# Mutations of a nanobody against an Acidiplasma LAGLIDADG protein

The target was the homing endonuclease LAGLIDADG domain-containing protein from Acidiplasma.

Target sequence, possibly a single domain: MKGSIYRKRYILAYSENGDELDKYLFYSMGIKRKYRYKNYRIYLANQFNRNNVIKKIEYHGGRVEYVSGTLKKCKKILGSEIIKTLN

Starting nanobody, numbered sequentially along its chain: QVQLAESGGGLVQAGGSLRLSCAASGRTDDLEVMGWFRQAPGKERDFVAGILLSDGRTYYADSVKGRFTITRDNYKNTLYLQMDSLKPEDTAVYYCKGFEIPDDVEEPISVWGQGTLVTVSS

The two are predicted to dock like this:
């Protein structure tokens, strides 16, 4: 508990069961979903729990696509997925 | 938030060319994707061309590859579609579309323009 400064970690994930993943992460870890688009989700974690959140995403059938300290970087990756779905 | 306005449609002979414009106004900071769609009467809107604003990558429907070119003006929030070698089957209302990914909502926002009619006569 020393050094209570948390650094944000945004996790871009893919899951075919994203709504269930949202509930699981929220109720098991207090992790909030910040963004969703189709099967993509962005979750907010911190530097301390990031690896555990990644493991739980993967345990529940998700795939982690990108991790960033900024939401903006995750949104740029999401933009490339959006445009691919238009064709 | 963002408003899109198309222009440049009209009547053109087969084999001819036309350039469409799409002006974006309002708060454009969150635009990540822009593109063109078209709709013939009684049909669904079909993808024509798109551009990823972060790095300029472009994507085209197979039916327009080699004939249409999507570009963006660096100094204006304006998207262009250069249409060459036009065919009667290109006749449609052409729509500009934008995708915003803002911080204060949980999903992308899509925005449509009002459309501009392109008629290609034989």
């Amino acid at each position: 508990m020393k050094g209570s400064i948390y650094r944000k970690r945004y996790i871009l994930a893919y899951s075919e069961n994203g709504d269930e993943l949202d509930k699981y992460l929220f109720y098991s870890m207090g992790i909030k979903r910040k963004y969703r688009y189709k099967n993509y989700r962005i979750y907010l974690a911190n530097q301390f729990n990031r690896n555990n959140v990644i493991k739980k995403i993967e345990y529940h059938g998700g795939r982690v696509e990108y991790v960033s300290g900024t939401l903006k970087k995750c949104k740029k990756i999401l933009g490339s997925e959006i445009i691919k779905t238009l064709n | 938030q963002v408003q899109l306005a198309e222009s440049g449609g009209g009547l053109v002979q087969a084999g001819g060319s036309l350039r469409l414009s799409c002006a974006a106004s309002g708060r454009t900071d969150d635009l990540e994707v822009m593109g063109w769609f078209r709709q013939a009467p009684g049909k669904e809107r079909d993808f024509v061309a798109g551009i990823l604003l972060s790095d300029g990558r472009t994507y085209y429907a197979d039916s327009v590859k080699g004939r249409f070119t999507i570009t963006r003006d660096n100094y204006k929030n304006t998207l262009y579609l250069q249409m060459d070698s036009l065919k009667p089957e290109d006749t449609a209302v052409y729509y500009c579309k934008g995708f915003e990914i803002p911080d204060d909502v949980e999903e992308p926002i899509s925005v449509w323009g009002q459309g501009t009619l392109v008629t290609v006569s034989s």

All structures and binding effects described here were predicted by computation, and none was measured.

Design 1. The mutations were isoleucine 101 to tyrosine, glutamate 106 to aspartate and glutamate 107 to aspartate, all in the binder's CDR3 loop. The predicted verdict was strongly destabilizing for binding, so the starting nanobody remained the baseline, the best design so far. In it, Ile101 lay against target Tyr35 and Lys75, while Glu106 and Glu107 formed salt bridges with target Arg33 and Arg36, respectively. The variant could not be placed reliably. Either the bulky ring or the shorter acids may have fitted poorly.

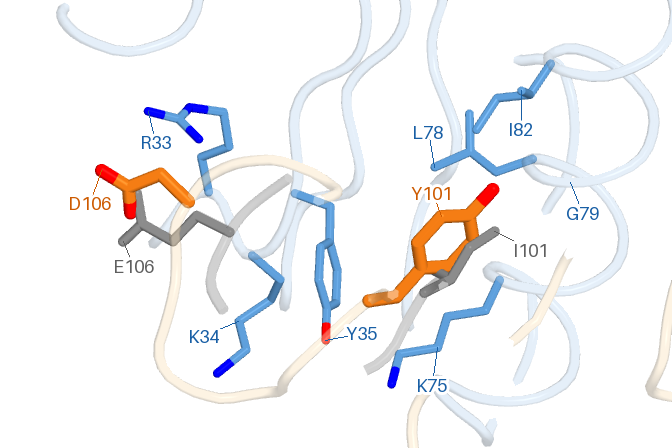
Isoleucine 101 to tyrosine and glutamate 106 to aspartate, with old side chains gray, new ones orange, and target residues, including Arg33, Tyr35 and Lys75, blue. Only one of the repeated predictions is pictured each time, with dashes for its possible hydrogen bonds; the text follows the consensus of the predictions, so the two can differ.

Design 2. Proline 108 to glycine, in CDR3, was expected to weaken binding greatly and was dropped. The proline ring had nestled against target Tyr35, Tyr37 and Ile82. No dependable model of the new complex emerged, but glycine offers no side chain to that hydrophobic patch, a plausible cost in this background.

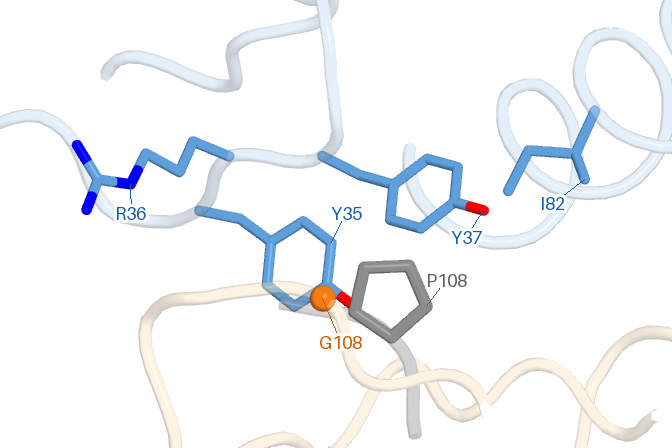
Proline 108 to glycine, beside target Tyr35, Tyr37 and Ile82.

Design 3. The computed binding call for tyrosine 59 to phenylalanine, aspartate 103 to glutamine and glutamate 106 to tryptophan was a large loss. In the baseline, which was retained, Tyr59 of CDR2 touched target Ile83, and the CDR3 acids Asp103 and Glu106 paired with target Lys75 and Arg33. Removing those charges may have mattered, although the variant's placement was too uncertain to tell.

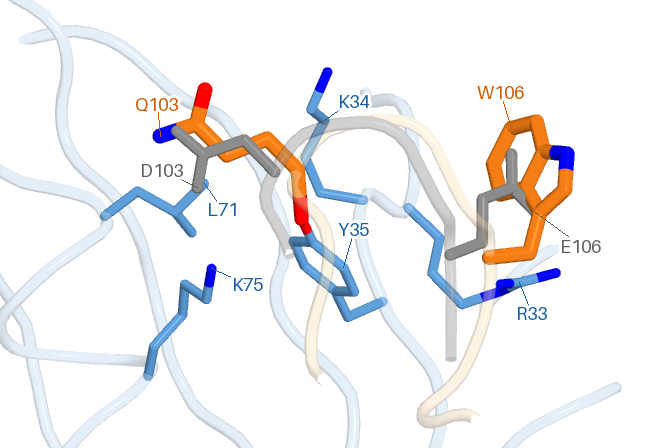
Glutamate 106 to tryptophan and aspartate 103 to glutamine, with target Arg33 and Lys75.

Design 4. Serine 54 to glutamine, in CDR2, probably left the binder holding the target less tightly, according to the prediction, and was set aside. Ser54 had only grazed target Lys76, and the variant had no reliable pose. So faint a contact did not explain the loss.

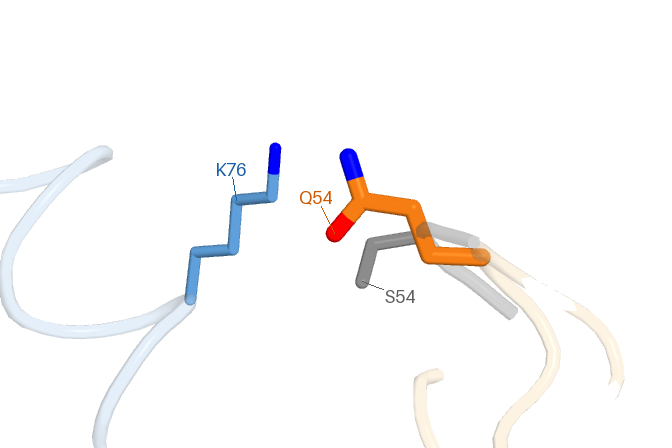
Serine 54 to glutamine, beside target Lys76.

Design 5. Carrying proline 102 to glutamine in CDR3, the modelled complex appeared less stable than the baseline, which stood. Pro102 had skimmed target Tyr35 and Lys75. Gln102 and its neighbour Asp103 gained backbone hydrogen bonds to Tyr35, but binder Pro108 lost its packing against that tyrosine. The loop may have shifted in a way the new bonds did not repay.

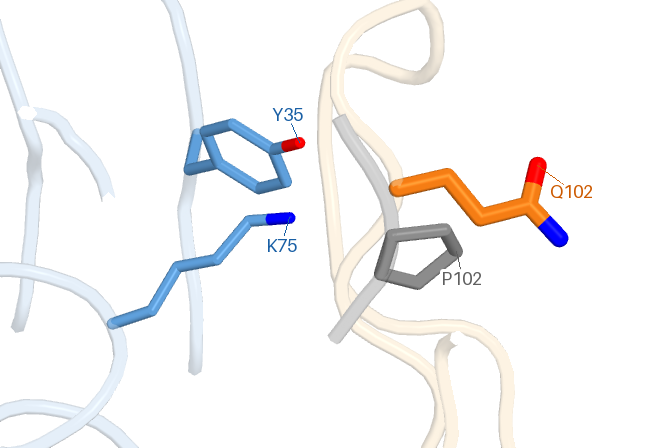
Proline 102 to glutamine, with target Tyr35 and Lys75.

Design 6. This variant combined serine 54 to glycine with proline 108 to arginine, and was predicted to be strongly destabilizing for binding. Neither mutation was kept. Ser54 had made little contact, whereas Pro108 had sat among target Tyr35, Tyr37 and Ile82. A long, charged arginine might suit that patch poorly, but no trustworthy pose was obtained and its effect was not isolated.

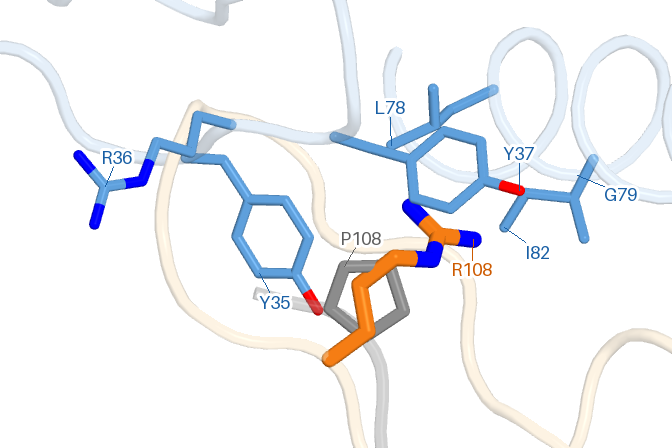
Proline 108 to arginine, laid onto the earlier design's pose, with target Tyr35, Arg36, Tyr37 and Ile82.

Design 7. Isoleucine 101 to leucine was expected to improve binding greatly, and this design became the baseline. Leu101 preserved the packing against target Tyr35 and Lys75 and the backbone hydrogen bond to Lys75, and it also reached target Ile82. Leucine branches one carbon farther from the backbone than isoleucine does. That shape probably fitted better between the target strand bearing Tyr35 and the helical surface bearing Ile82, without adding bulk.

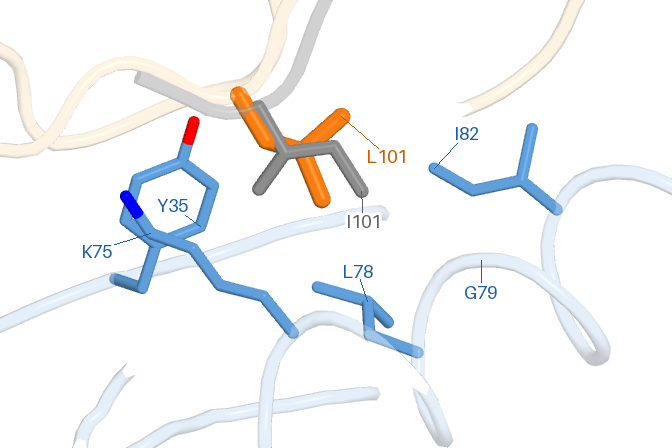
Isoleucine 101 to leucine, among target Tyr35, Lys75 and Ile82.

Design 8. For glutamate 32 to glutamine, leucine 101 to tyrosine and proline 108 to methionine, the predicted call was a large loss of binding, and the baseline was unchanged. Glu32 of CDR1 had only brushed target Lys75, Lys76 and Gly79, while binder Leu101 and Pro108 had both pressed against target Tyr35 and Ile82. Enlarging both may have crowded this shared surface, though the new contacts could not be established.

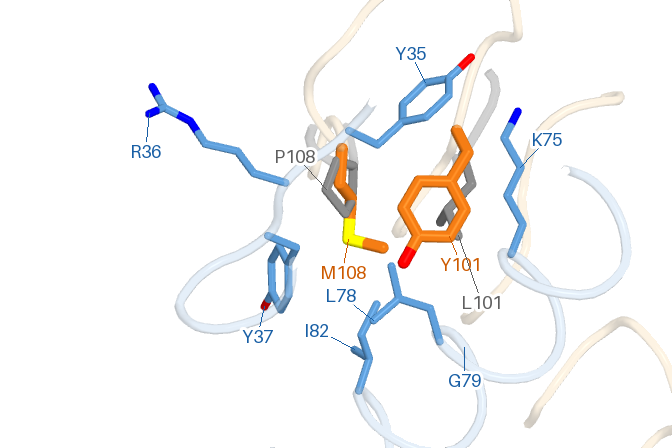
Leucine 101 to tyrosine and proline 108 to methionine, with target Tyr35, Tyr37, Lys75 and Ile82.

Design 9. Proline 108 to glycine, now made alongside Leu101, probably left the modelled binder attached much less tightly, and was not adopted. Packing against target Tyr35, Tyr37 and Ile82 gave way to a main-chain hydrogen bond with target Arg36. Binder Glu106 gained packing and a salt bridge with target Lys34, but binder Val33 and Leu101 both lost their packing against Ile82. Here the new contacts apparently did not offset the lost hydrophobic ones.

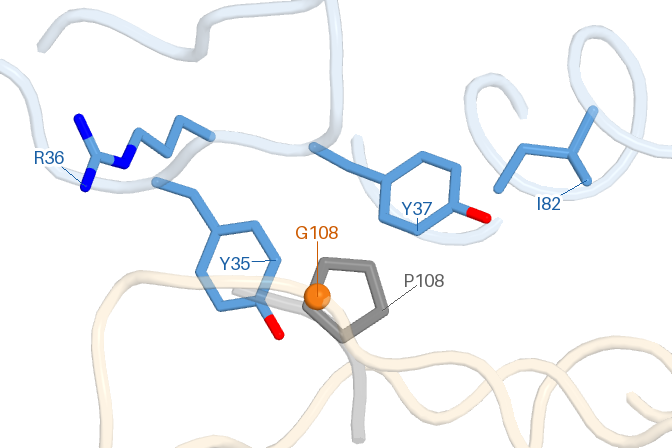
Proline 108 to glycine, with target Tyr35, Arg36, Tyr37 and Ile82.

Design 10. With leucine 52 to serine, serine 54 to arginine and proline 102 to threonine, the computed complex appeared far less stable than the baseline, which was kept. Leu52 of CDR2 had covered target Gly79 and Ser80, Ser54 had rested on target Lys76, and Pro102 had made a backbone hydrogen bond to target Lys75. The variant's pose was uncertain. Lost leucine packing and repulsion between arginine and lysine were both possible causes.

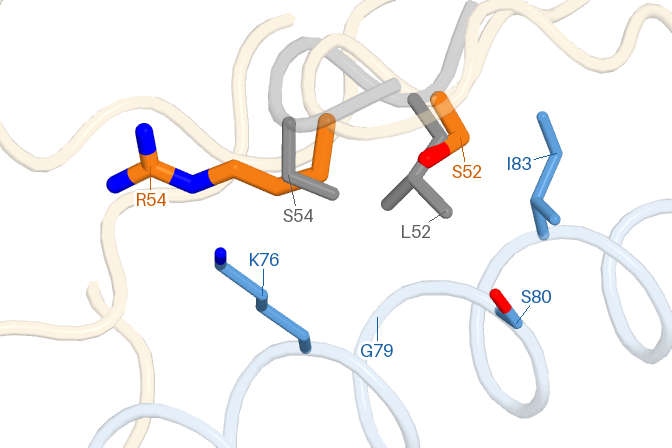
Leucine 52 to serine and serine 54 to arginine, near target Lys76, Gly79 and Ser80.

Design 11. The mutations were leucine 101 to phenylalanine and aspartate 103 to glutamate, and the computed verdict was strongly destabilizing for binding. Both were discarded. Phe101 kept leucine's contacts and added target Leu78, and binder Phe99 reached target Tyr37. However, Glu103 lost the salt bridge to target Lys75, and binder Val33 and Pro108 no longer packed against target Ile82. Extra contact at one position seemed to come at its neighbours' expense.

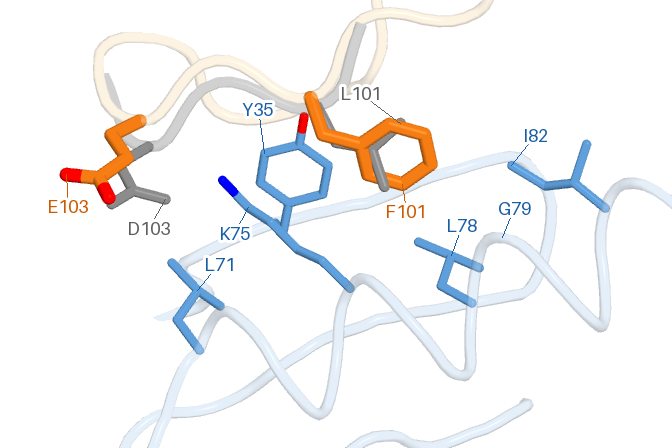
Leucine 101 to phenylalanine and aspartate 103 to glutamate, with target Lys75, Leu78 and Ile82.

Design 12. Phenylalanine 99 to isoleucine and glutamate 106 to aspartate, both in CDR3, were together expected to improve binding, and joined Leu101 in the baseline. Ile99 met target Ile82 and Leu86 as phenylalanine had. Asp106 retained the salt bridge with target Arg33 and the main-chain hydrogen bond with target Arg36, while binder Val33 lost its packing against Ile82. The smaller side chains filled the same roles, but the contacts did not explain the gain.

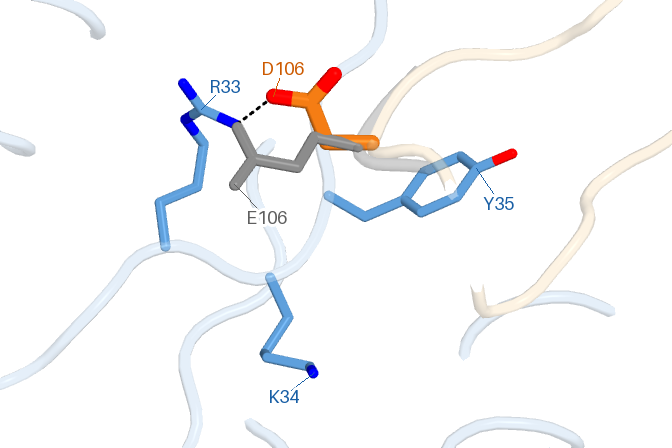
Glutamate 106 to aspartate, beside target Arg33, Lys34 and Tyr35.

Design 13. The predicted binding call for tyrosine 59 to tryptophan and proline 108 to isoleucine was a loss, so neither was retained. Trp59 kept target Ile83 but exchanged target Lys84 for Ser80, and Ile108 held target Tyr37 and Ile82 but not Tyr35. Binder Asp55 gained packing and a salt bridge with target Lys76, and Leu101 a backbone hydrogen bond to target Tyr35. Meanwhile binder Leu52, Ser54 and Leu101 lost packing against target Ser80, Lys76 and Ile82, respectively, which may have outweighed those additions.

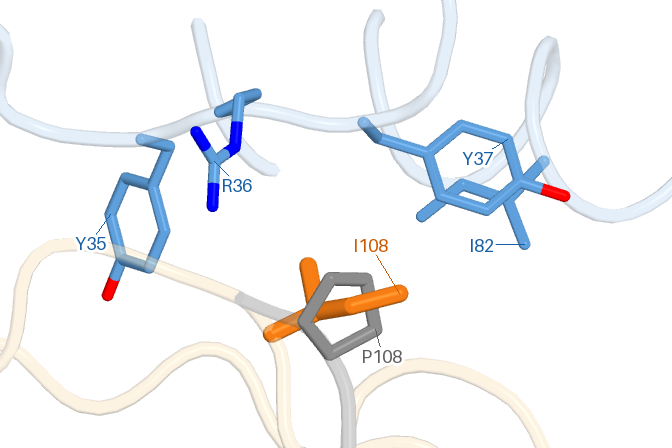
Proline 108 to isoleucine, with target Tyr35, Tyr37 and Ile82.

Design 14. Arginine 57 to tyrosine and aspartate 106 to asparagine probably loosened the binder's predicted hold, and the baseline stood. In CDR2, Arg57 had scarcely reached target Ser80, whereas Tyr57 lay against target Ile83. Neutral Asn106 kept the main-chain bond with target Arg36 but lost the salt bridge to target Arg33, and binder Pro108 slipped off target Ile82. The result suggested, without isolating it, a benefit from negative charge at position 106.

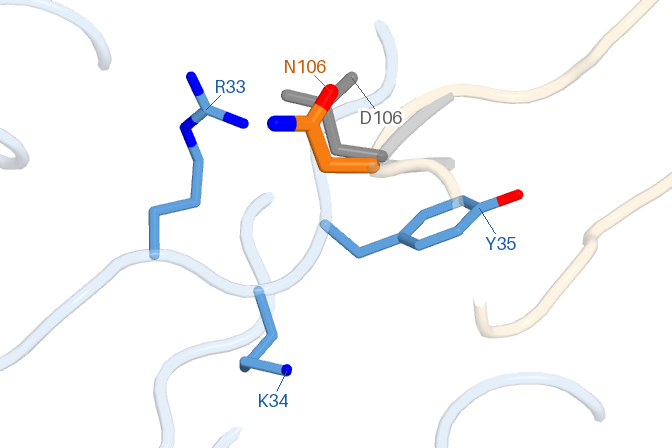
Aspartate 106 to asparagine, beside target Arg33, Lys34 and Tyr35.

Design 15. Carrying leucine 101 to tryptophan and aspartate 103 to glutamate, the modelled complex appeared far less stable than the baseline, and both mutations were dropped. Leu101 had fitted among target Tyr35, Lys75 and Ile82, with binder Asp103 pairing with that lysine. No convincing pose was found. Tryptophan may have been too large, or the longer acid poorly positioned.

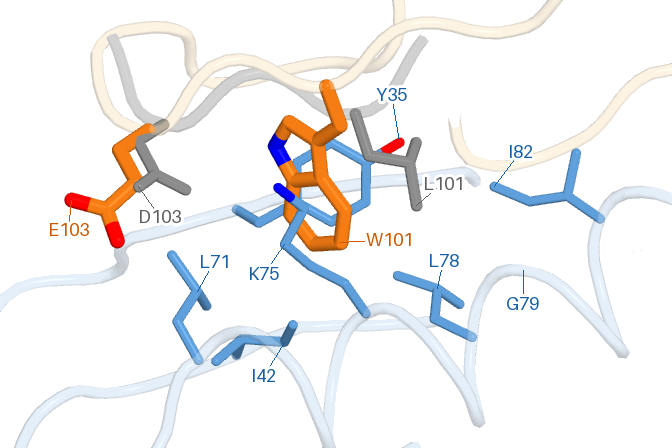
Leucine 101 to tryptophan and aspartate 103 to glutamate, with target Tyr35, Lys75 and Ile82.

Design 16. This variant paired leucine 101 to phenylalanine with glutamate 107 to aspartate. It was predicted to be strongly destabilizing for binding and was not carried forward. Glu107 had made a backbone hydrogen bond to target Tyr35 and lain along target Arg36 in a salt bridge. Without a reliable pose, a shorter reach to Arg36 could not be distinguished from crowding at leucine's site beside target Ile82.

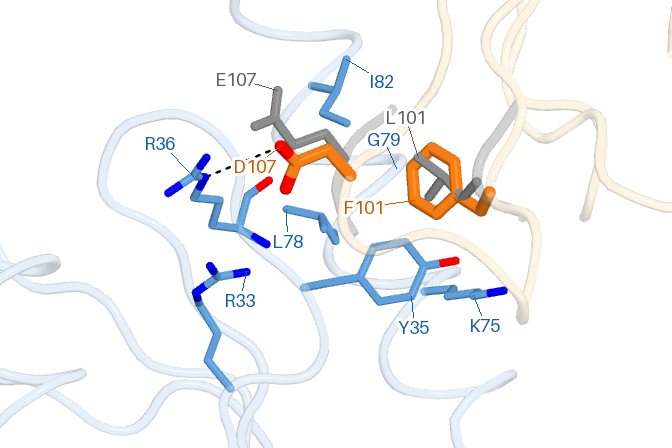
Leucine 101 to phenylalanine and glutamate 107 to aspartate, with target Tyr35, Arg36, Lys75 and Ile82.

Design 17. Valine 33 to isoleucine in CDR1, with serine 54 to glutamine and aspartate 55 to asparagine in CDR2, was expected to improve binding, and all three entered the baseline. Ile33 kept target Ile83 and traded target Gly79 for Ile82, which binder Ile99 released. Gln54 still rested on target Lys76 and added a hydrogen bond to its backbone. Position 55 made no lasting contact before or after. The new packing and bond may have helped, but no single mutation could be credited, particularly as Gln54 alone had been unfavorable in design 4.

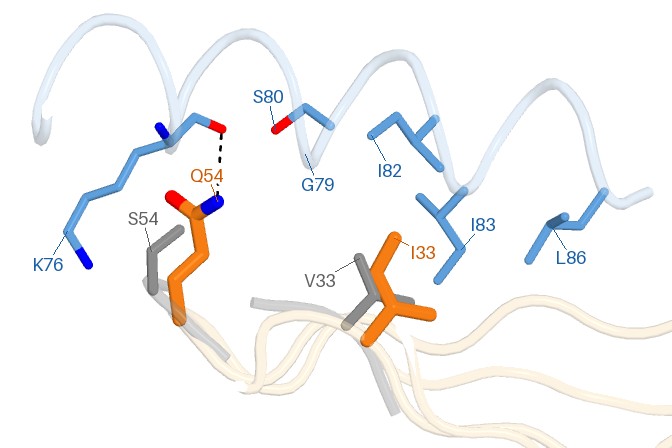
Valine 33 to isoleucine and serine 54 to glutamine, with target Lys76, Ile82 and Ile83.

Design 18. The computed binding call for proline 108 to glycine on this baseline was essentially no change, and proline was kept. Glycine again replaced packing against target Tyr35, Tyr37 and Ile82 with a main-chain bond to target Arg36. Binder Ile99 gained target Tyr37, Leu101 moved from target Ile82 to Leu78, and binder Lys97 approached the like-charged target Lys38. Repacking may have compensated here, and the contrast with designs 2 and 9 suggested that proline's value depended on the surrounding sequence.

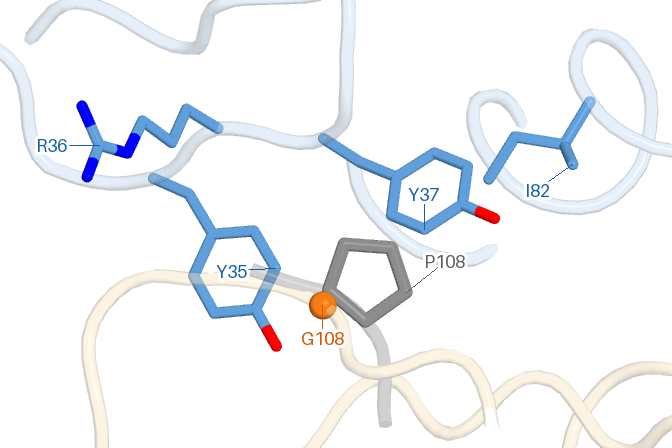
Proline 108 to glycine, near target Tyr35, Arg36, Tyr37 and Ile82.

Design 17 was the best overall, with a confidently modelled interface and far better predicted binding than the starting nanobody. It carried Leu101 from design 7, Ile99 and Asp106 from design 12, and its own Ile33, Gln54 and Asn55.

Final sequence: QVQLAESGGGLVQAGGSLRLSCAASGRTDDLEIMGWFRQAPGKERDFVAGILLQNGRTYYADSVKGRFTITRDNYKNTLYLQMDSLKPEDTAVYYCKGIELPDDVDEPISVWGQGTLVTVSS

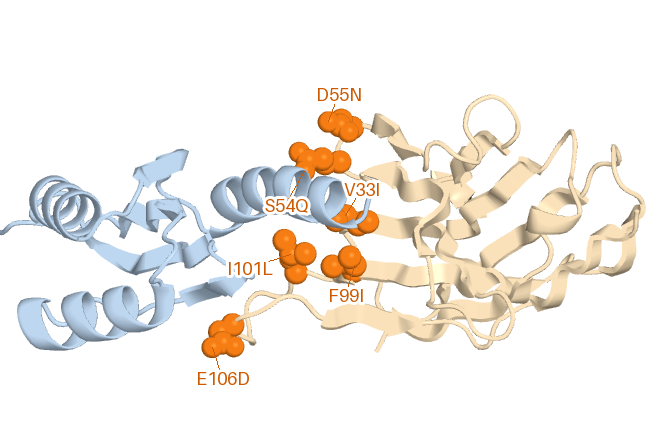
The whole final complex, with the target pale blue, the binder pale orange and side chains that differ from the start as orange spheres.

The predictions favored a binder that covered the target's helical surface with hydrophobic side chains. The clearest preference was for leucine at binder position 101, spanning target Tyr35, Lys75 and Ile82, with Pro108 covering target Tyr35, Tyr37 and Ile82. Binder Ile33 and Tyr59 met target Ile83, Leu52 lay over target Gly79 and Ser80, and Ile99 joined the untested framework residues Phe37 and Phe47 against target Leu86. Around this core, the favored designs matched target Lys75, Arg33 and Arg36 with the binder acids Asp103, Asp106 and Glu107, respectively. Ile33, Gln54, Asn55, Ile99 and Asp106 were supported only in combinations.

The predictions disfavored every design with an aromatic residue at binder position 101, a replacement for Asp103, a neutral residue at 106 or a shorter acid at 107, although each came with other mutations. Replacing Pro102 was unfavorable, and no replacement of Pro108 brought a gain, glycine being tolerated in just one background. Overall, they favored moderately sized aliphatic side chains and preserved salt bridges over added bulk or new polar contacts gained at the expense of existing packing.